The target was a DinB-like domain-containing protein from the Bacteroidota/Chlorobiota group.

Target sequence: MVERPQPAEHIPYYTKYIDLVPETDVILAMSSEIVRTAEYLRSLPQSAGEKRYAPGKWSVKEVVGHMIDTERVMGQRALFFARKTPHALPGYEPDDWVNASTFGKQSMEDLISEFENVRKGHVFMFKGFGPDVWSRKGIGSGNPFTVRALAFIIVGHERHHVAILKERYA

Starting minibinder sequence: GKFDKEKYKKVKAKFEKYYAEYEEFEKKPEGDDDDREMERAFRKYFKENPGFADVTAKYFDLELARKEEEKEEEERRRQ

This is the structural model for those sequences.
């Protein structure tokens, strides 16, 4: 049974993502949402991957890459904290990571496929956690997270960025 | 048991104060809600409020301890 994270399970910055996940079954939300996201991204014209809605903003490919990067980081935190790792984990700078990336040179289909596989791995990882694991916590980028907060953040962060893609990159 | 009620009350109050202040900060003027601009603003906020993360972590530890004390007390009542 996975309860929603309490406010103290993360800093309030992440509340905006968690609020986008009203579901009571976060694992089902994870497995369902990636299907909808992949269908949406595959429906876009081939040239859409290069589109930016304003100068200096990420392209569609870079937004997708950012969603993948963020999920890998949050998933790694969830794994480490589920395994009772005592160490604080590093943070990252999304802008620096996108700038160092090759997302713009990759195909949309490769990015979508990577996203699907990363999500599938996390769905199985979270399904494997026993009920006592979900309240385990640790420090990432100097901030506290529980395993359950990280699961909700993954889904909410995806929903946040997909909404931006639909609203601003259309 | 071993649960420190006085510490809990103090840390909870600090957490609630920080949370309320952040909620007021989050109501920033109309603008671009791209993660890049918002994340820069939030990084600045937490840099200027360095105790927030520490208080949050302490409050969560105390919440877990409080819930465990309640569960143990409930089990004793059932026995």
């Amino acid at each position: 049974m996975v309860e929603r994270p309490q406010p103290a399970e993360h800093i309030p910055y992440y509340t905006k993502y968690i609020d986008l996940v009203p579901e009571t079954d976060v694992i089902l939300a994870m497995s369902s949402e990636i299907v909808r996201t992949a269908e949406y991204l595959r429906s876009l014209p081939q040239s859409a991957g290069e589109k930016r809605y304003a100068p200096g903003k990420w392209s569609v490919k870079e937004v997708v890459g950012h969603m993948i990067d963020t999920e890998r980081v949050m998933g790694q935190r969830a794994l480490f904290f589920a395994r009772k790792t005592p160490h604080a984990l590093p943070g990252y700078e999304p802008d620096d990571w996108v700038n160092a990336s090759t997302f713009g040179k990759q195909s949309m289909e490769d990015l979508i496929s990577e996203f699907e596989n990363v999500r599938k791995g996390h769905v199985f990882m979270f399904k494997g956690f026993g009920p006592d694991v979900w309240s385990r916590k640790g420090i990432g980028s100097g901030n506290p997270f529980t395993v359950r907060a990280l699961a909700f953040i993954i889904v909410g962060h995806e929903r946040h960025h997909v909404a931006i893609l639909k609203e601003r990159y259309a | 048991g071993k649960f420190d009620k006085e510490k809990y009350k103090k840390v909870k109050a600090k957490f609630e104060k920080y949370y309320a202040e952040y909620e007021e900060f989050e109501k920033k003027p109309e603008g671009d809600d791209d993660d890049r601009e918002m994340e820069r603003a939030f990084r600045k906020y937490f840099k200027e409020n360095p105790g927030f993360a520490d208080v949050t972590a302490k409050y969560f530890d105390l919440e877990l301890a409080r819930k465990e004390e309640e569960k143990e007390e409930e089990e004793r009542r059932r026995q």

All structures and binding outcomes below were computed, and none rests on an experimental measurement.

## Step 1: Pro29 and Ala53

The binder received asparagine in place of Pro29 and serine in place of Ala53. Pro29, in helix 1, had no lasting target contact, while Ala53, in helix 3, grazed the target's Gly142, Asn143 and Pro144. The resulting design was predicted to bind more tightly than the starting one and became the reference. Ser53 hydrogen-bonded to target Asn143, whereas Asn29 stayed clear of the target. The added hydroxyl was the likelier contributor, although the mutations were not separated.

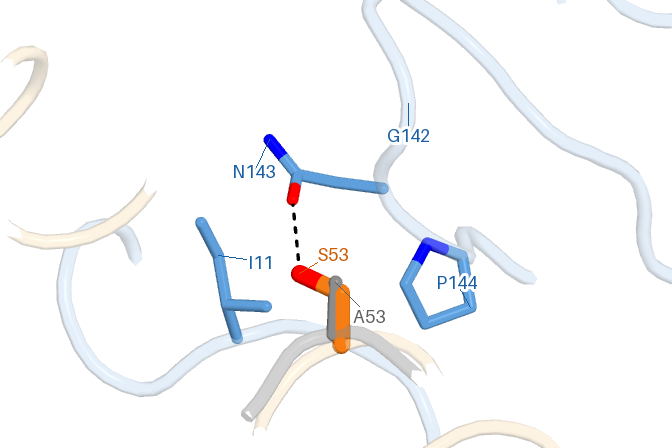
Serine (orange) in place of binder Ala53 (gray), with target Ile11, Gly142, Asn143 and Pro144 (blue). Dashes in these pictures mark polar contacts in a single prediction; some don't hold up in repeat predictions, and the text doesn't count them.

## Step 2: Tyr22

Methionine was put in place of Tyr22, a helix 1 residue resting on target Pro12. Versus the reference, this variant was probably the weaker binder, and it was dropped. Met22 still reached Pro12, but contacts shifted elsewhere, and binder Asp35 lost its hydrogen bond to target His160. A flat ring may seat the binder against the proline better than a flexible chain.

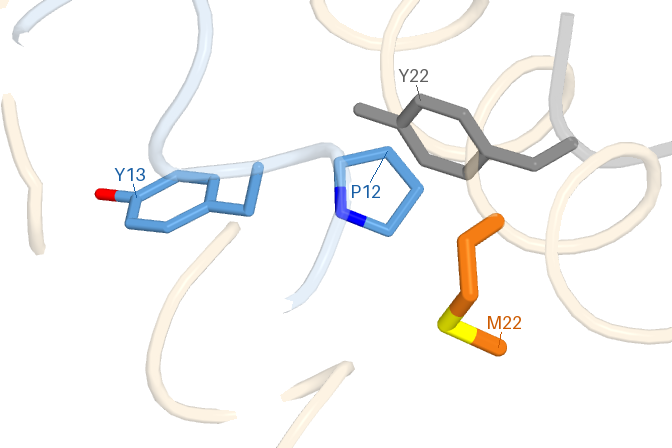
Methionine in place of binder Tyr22, with target Pro12 and Tyr13.

## Step 3: Phe60

Aspartate was introduced in place of Phe60, which lay in helix 3 against the target's Ala8, Glu9, Ser135, Lys137 and Thr146. The variant was modelled as a better binder than the reference and replaced it. Asp60 formed a salt bridge with Lys137 and still touched Ala8, while binder Leu64 came to rest on Ser135. Pairing with the lysine apparently outweighed both the lost ring and the nearby like charge of Glu9.

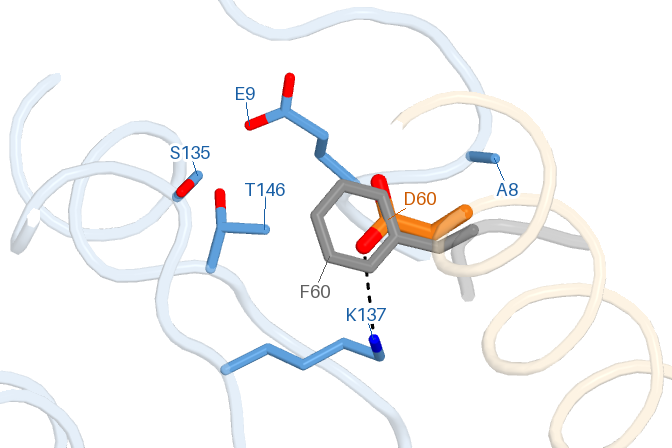
Aspartate in place of binder Phe60, with target Ala8, Glu9, Ser135, Lys137 and Thr146.

## Step 4: Arg36

Asparagine was tested in place of Arg36. This helix 2 arginine hydrogen-bonded to the backbone of target Gly56, lay against Trp58 and formed a salt bridge with Asp95. The result was a far looser predicted binder than the reference and was discarded. No reliable bound arrangement emerged. A short, neutral side chain presumably could not supply the reach and charge that these interactions required.

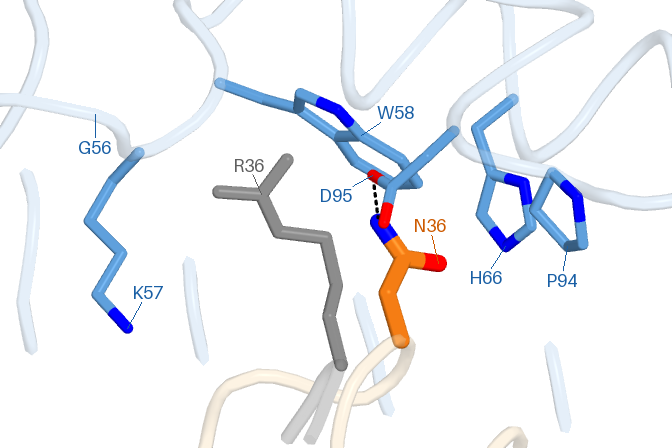
Asparagine in place of binder Arg36, with target residues including Gly56, Trp58 and Asp95.

## Step 5: Leu64

The mutation was phenylalanine in place of Leu64, the helix 3 residue touching target Ser135. Versus the reference, the variant was probably an equally good binder, and leucine was kept. Phe64 made the same contact, suggesting that a small polar partner offered little to a larger hydrophobic group.

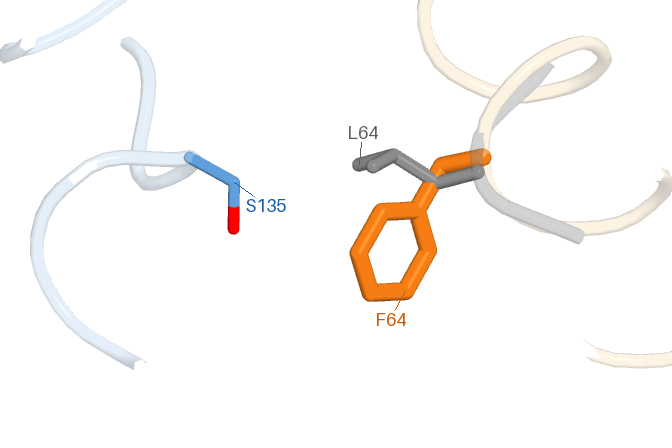
Phenylalanine in place of binder Leu64, with target Ser135.

## Step 6: Asp33 and Glu39

This step combined serine in place of Asp33, a loop residue salt-bridged to target Arg168, with leucine in place of Glu39, which touched target Tyr13 from helix 2. The variant was computed to be about as good a binder as the reference, which was retained. Ser33 made no persistent contact, while Leu39 lay against both Tyr13 and target Pro94. Added hydrophobic contact may have offset the lost charge pair, or neither mattered much.

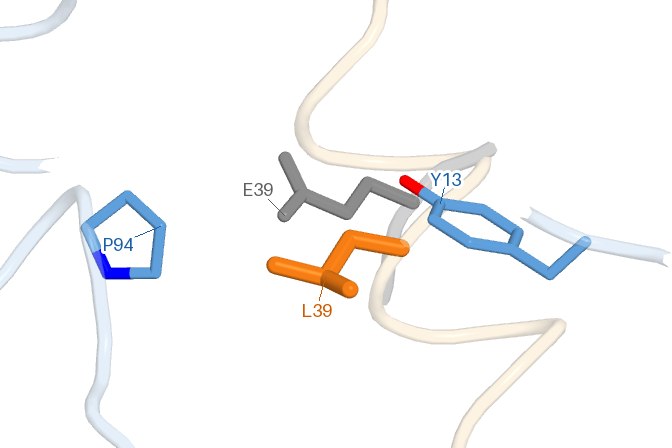
Leucine in place of binder Glu39, with target Tyr13 and Pro94.

## Step 7: Arg40

Alanine was evaluated in place of Arg40, which formed a salt bridge from helix 2 to target Asp95. It gave a looser predicted binder than the reference and was not kept. Ala40 no longer engaged the target, suggesting that this positive charge was useful even with binder Arg36 already paired to the same aspartate.

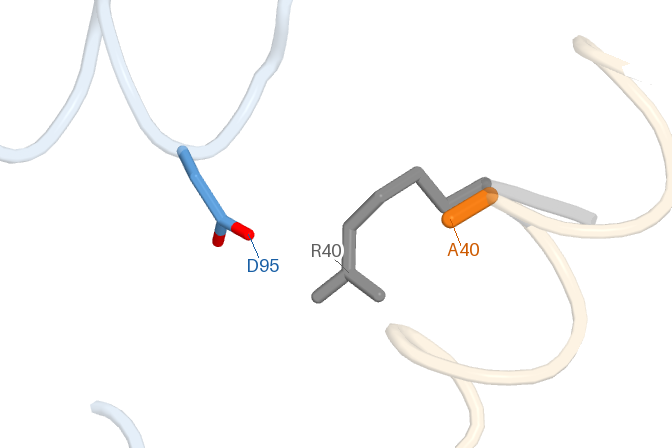
Alanine in place of binder Arg40, with target Asp95.

## Step 8: Tyr19 and Asp35

Arginine in place of Tyr19 was combined with leucine in place of Asp35. Tyr19, in helix 1, rested on target Pro12; Asp35, in helix 2, hydrogen-bonded to target His160 and touched Ile164. Versus the reference, this was probably a much weaker binder, and both mutations were dropped. The variant could not be placed on the target with confidence. Losing the ring, losing the hydrogen-bonding carboxylate, or both could have been responsible.

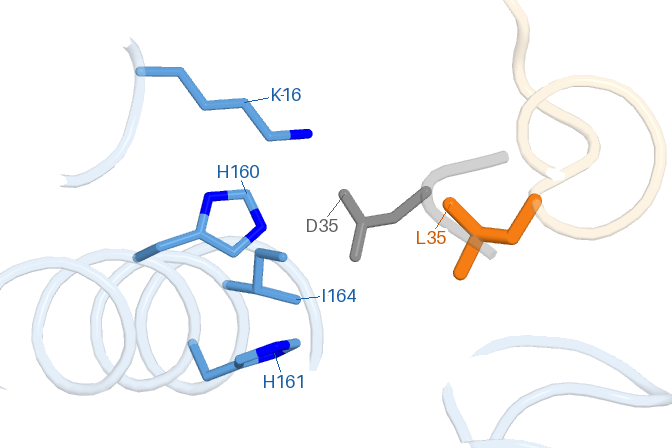
Leucine in place of binder Asp35, superposed on the earlier design's pose, with target Lys16, His160, His161 and Ile164.

## Step 9: Asp61

Tyrosine was put in place of Asp61, a helix 3 residue salt-bridged to target Lys137. The variant was expected to be a far worse binder than the reference and was set aside. Its position on the target was uncertain. Loss of the negative charge beside the lysine was a plausible cause, with the ring's bulk perhaps contributing.

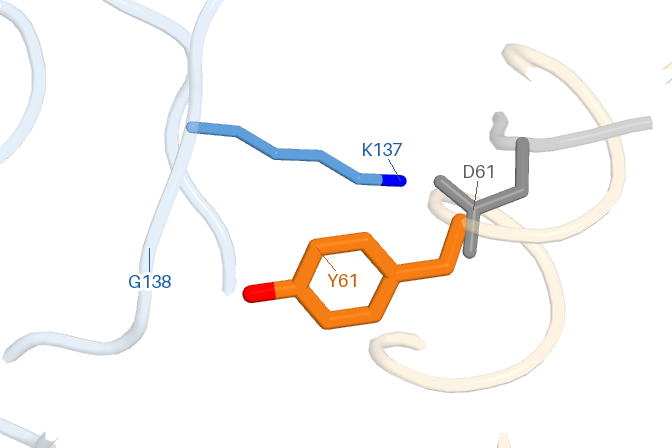
Tyrosine in place of binder Asp61, with target Lys137 and Gly138.

## Step 10: Phe15

Isoleucine was evaluated in place of Phe15, which covered the target's Pro7 and Ala8 from helix 1. The resulting binder was predicted to be looser than the reference, so phenylalanine stayed. Ile15 reached only Pro7. Binder Tyr19 gained backbone hydrogen bonds to the target, but Ser53 lost its bond to target Asn143. The broader ring probably helped hold the neighbouring helices in position.

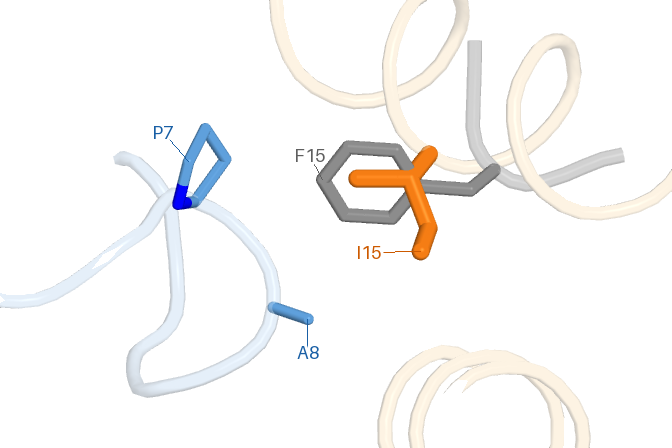
Isoleucine in place of binder Phe15, with target Pro7 and Ala8.

## Step 11: Ser53 and Asp60

Helix 3 received alanine in place of both Ser53, which hydrogen-bonded to target Asn143, and Asp60, which paired with target Lys137. Versus the reference, the variant was probably much the weaker binder, and it was discarded. Ala53 only skimmed the target, and Ala60 touched target Ala8 and Lys137 without a salt bridge. The lost polar interactions likely explained the drop, though their shares could not be assigned.

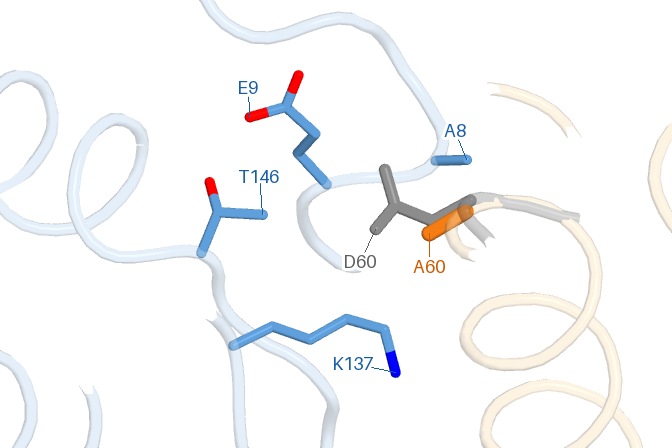
Alanine in place of binder Asp60, with target Ala8, Glu9, Lys137 and Thr146.

## Step 12: Ser53

Lysine was introduced in place of Ser53, the binder's hydrogen-bond partner for target Asn143. This variant was modelled as a far worse binder than the reference and was not adopted. Lys53 made only glancing contact with the target from Ser141 to Pro144, and binder Ala57 came away from Pro144. The site seemed to suit a short polar group better than a long, charged one.

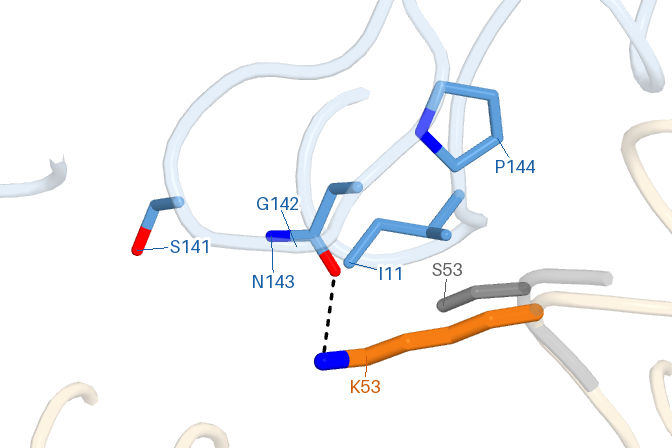
Lysine in place of binder Ser53, with target Ile11 and Ser141 to Pro144.

## Step 13: Glu39

Arginine was tested in place of Glu39, which lay against target Tyr13. The result was about as tight a predicted binder as the reference, and glutamate was retained. Arg39 touched target Pro94 and formed a salt bridge with Asp95, but binder Lys47 lost its bridge to target Glu93. Together with step 6, this suggested a tolerant position where contacts could be traded without net gain.

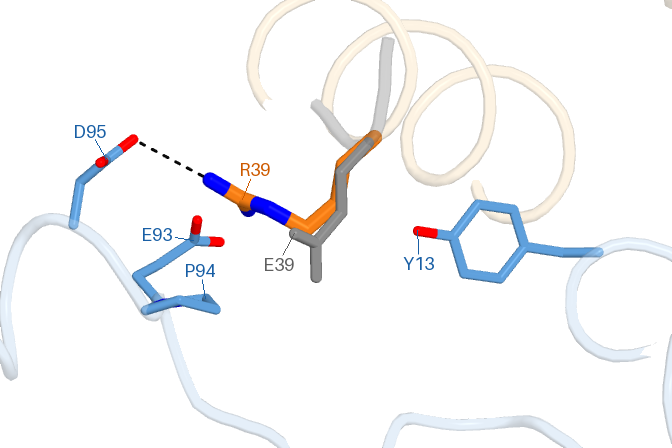
Arginine in place of binder Glu39, with target Tyr13, Glu93, Pro94 and Asp95.

## Step 14: Arg40 and Leu64

The binder received glutamate in place of Arg40, the partner of target Asp95, and aspartate in place of Leu64, which touched target Ser135. Versus the reference, this was probably the weaker binder, and neither mutation was kept. Asp64 gained a salt bridge with target Lys137, while Glu40 had no stable contact. Given step 7, losing the arginine could have sufficed, and the effect of Asp64 alone remained unknown.

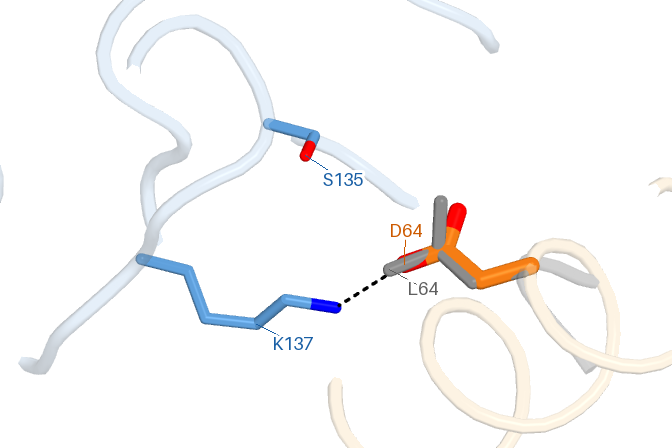
Aspartate in place of binder Leu64, with target Ser135 and Lys137.

## Step 15: Phe52

Leucine was put in place of Phe52, which met target Pro12 from helix 3. The variant was computed to be roughly as good a binder as the reference, which stood unchanged. Leu52 preserved the contact, so a nonpolar side chain appeared sufficient here, aromatic or not.

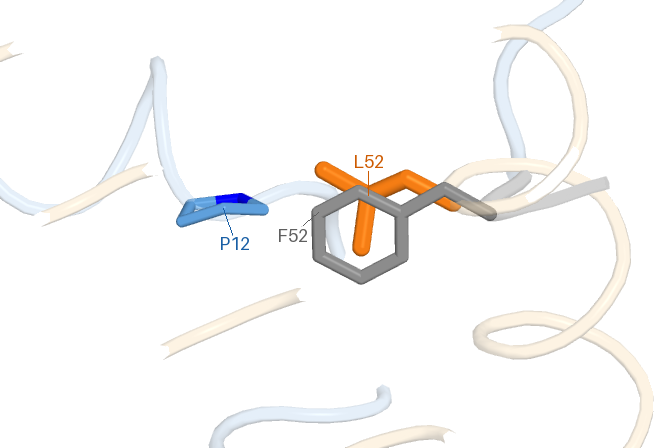
Leucine in place of binder Phe52, with target Pro12.

## Step 16: Phe42

Valine was evaluated in place of Phe42, a helix 2 residue lying against target Tyr13. It gave a tighter predicted binder than the reference and was carried forward. Val42 still touched Tyr13, and binder Tyr22 now did too. Binder Arg43 took over from Lys47 in pairing with target Glu93. The smaller side chain may have let its neighbours settle more closely around Tyr13.

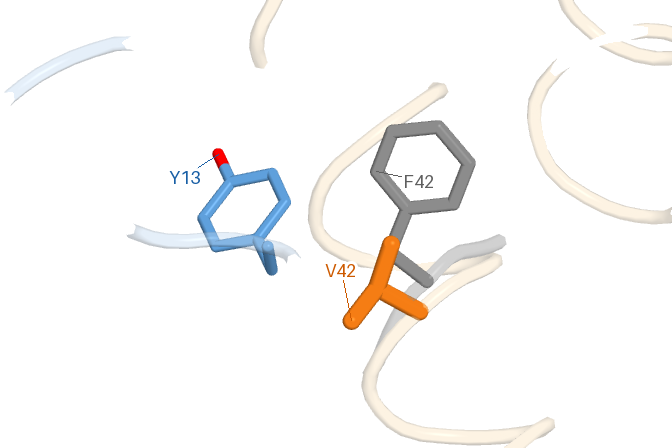
Valine in place of binder Phe42, with target Tyr13.

## Step 17: Lys9

The mutation was aspartate in place of Lys9, a helix 1 residue without regular target contact. Versus the reference, the variant was probably an equally good binder, and lysine was kept. Asp9 also stayed off the interface, which likely explained why reversing the charge mattered so little.

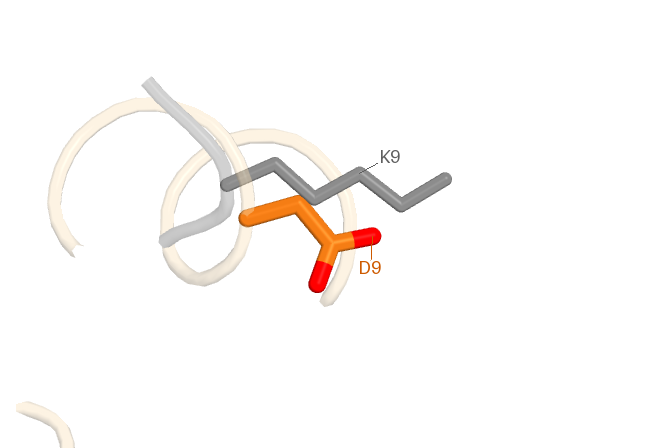
Aspartate in place of binder Lys9, with no target residue near enough to be drawn.

## Step 18: Asp61

Leucine was introduced in place of Asp61, still salt-bridged to target Lys137. The variant was expected to be a far worse binder than the reference and was discarded. Leu61 merely brushed Lys137, and binder Ser53 lost a hydrogen bond to the backbone of target Gly142. Since leucine and tyrosine both fared poorly, the missing carboxylate was a likelier explanation than bulk alone.

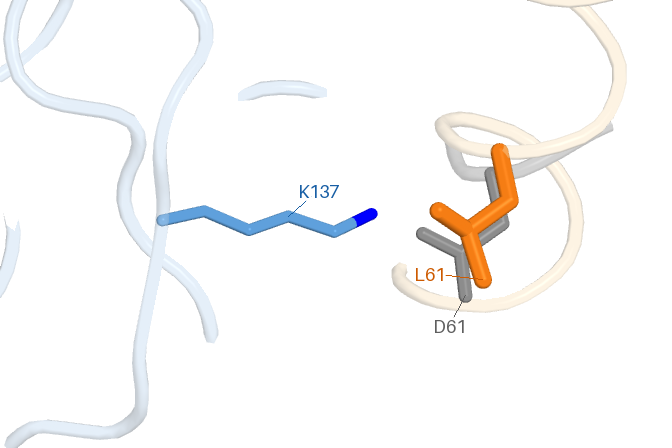
Leucine in place of binder Asp61, with target Lys137.

## Final design and target preferences

The best design came from step 16 and carried Asn29, Val42, Ser53 and Asp60. It was predicted to bind far better than the starting design, with a confidently modelled interface.

Final sequence: GKFDKEKYKKVKAKFEKYYAEYEEFEKKNEGDDDDREMERAVRKYFKENPGFSDVTAKYDDLELARKEEEKEEEERRRQ

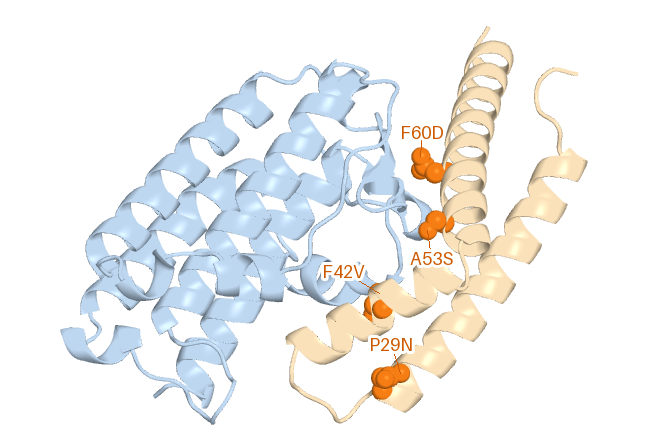
The final complex, with the target in pale blue, the binder in pale orange and side chains differing from the start as orange spheres.

The predictions favored charge complementarity at two target sites. Lys137 was best met by aspartates at binder positions 60 and 61, and Asp95 by arginines at 36 and 40, with Arg36 also engaging the target's Gly56 and Trp58. Beside target Gly142 and Asn143, they favored a small hydrogen-bonding residue, serine, at 53.

The target's stretch from Pro7 to Tyr13 was best covered by aromatic rings at binder positions 15 and 22 and the smaller valine at 42, while either phenylalanine or leucine served at 52. Binder Tyr19 and Asp35 were changed only together, so keeping both was the safer choice. Positions 9, 39 and 64 tolerated substitution without predicted benefit.

The predictions argued most strongly against a short, neutral residue at binder position 36, lysine at 53, hydrophobic residues at 61, and removing the polar groups at 53 and 60 together.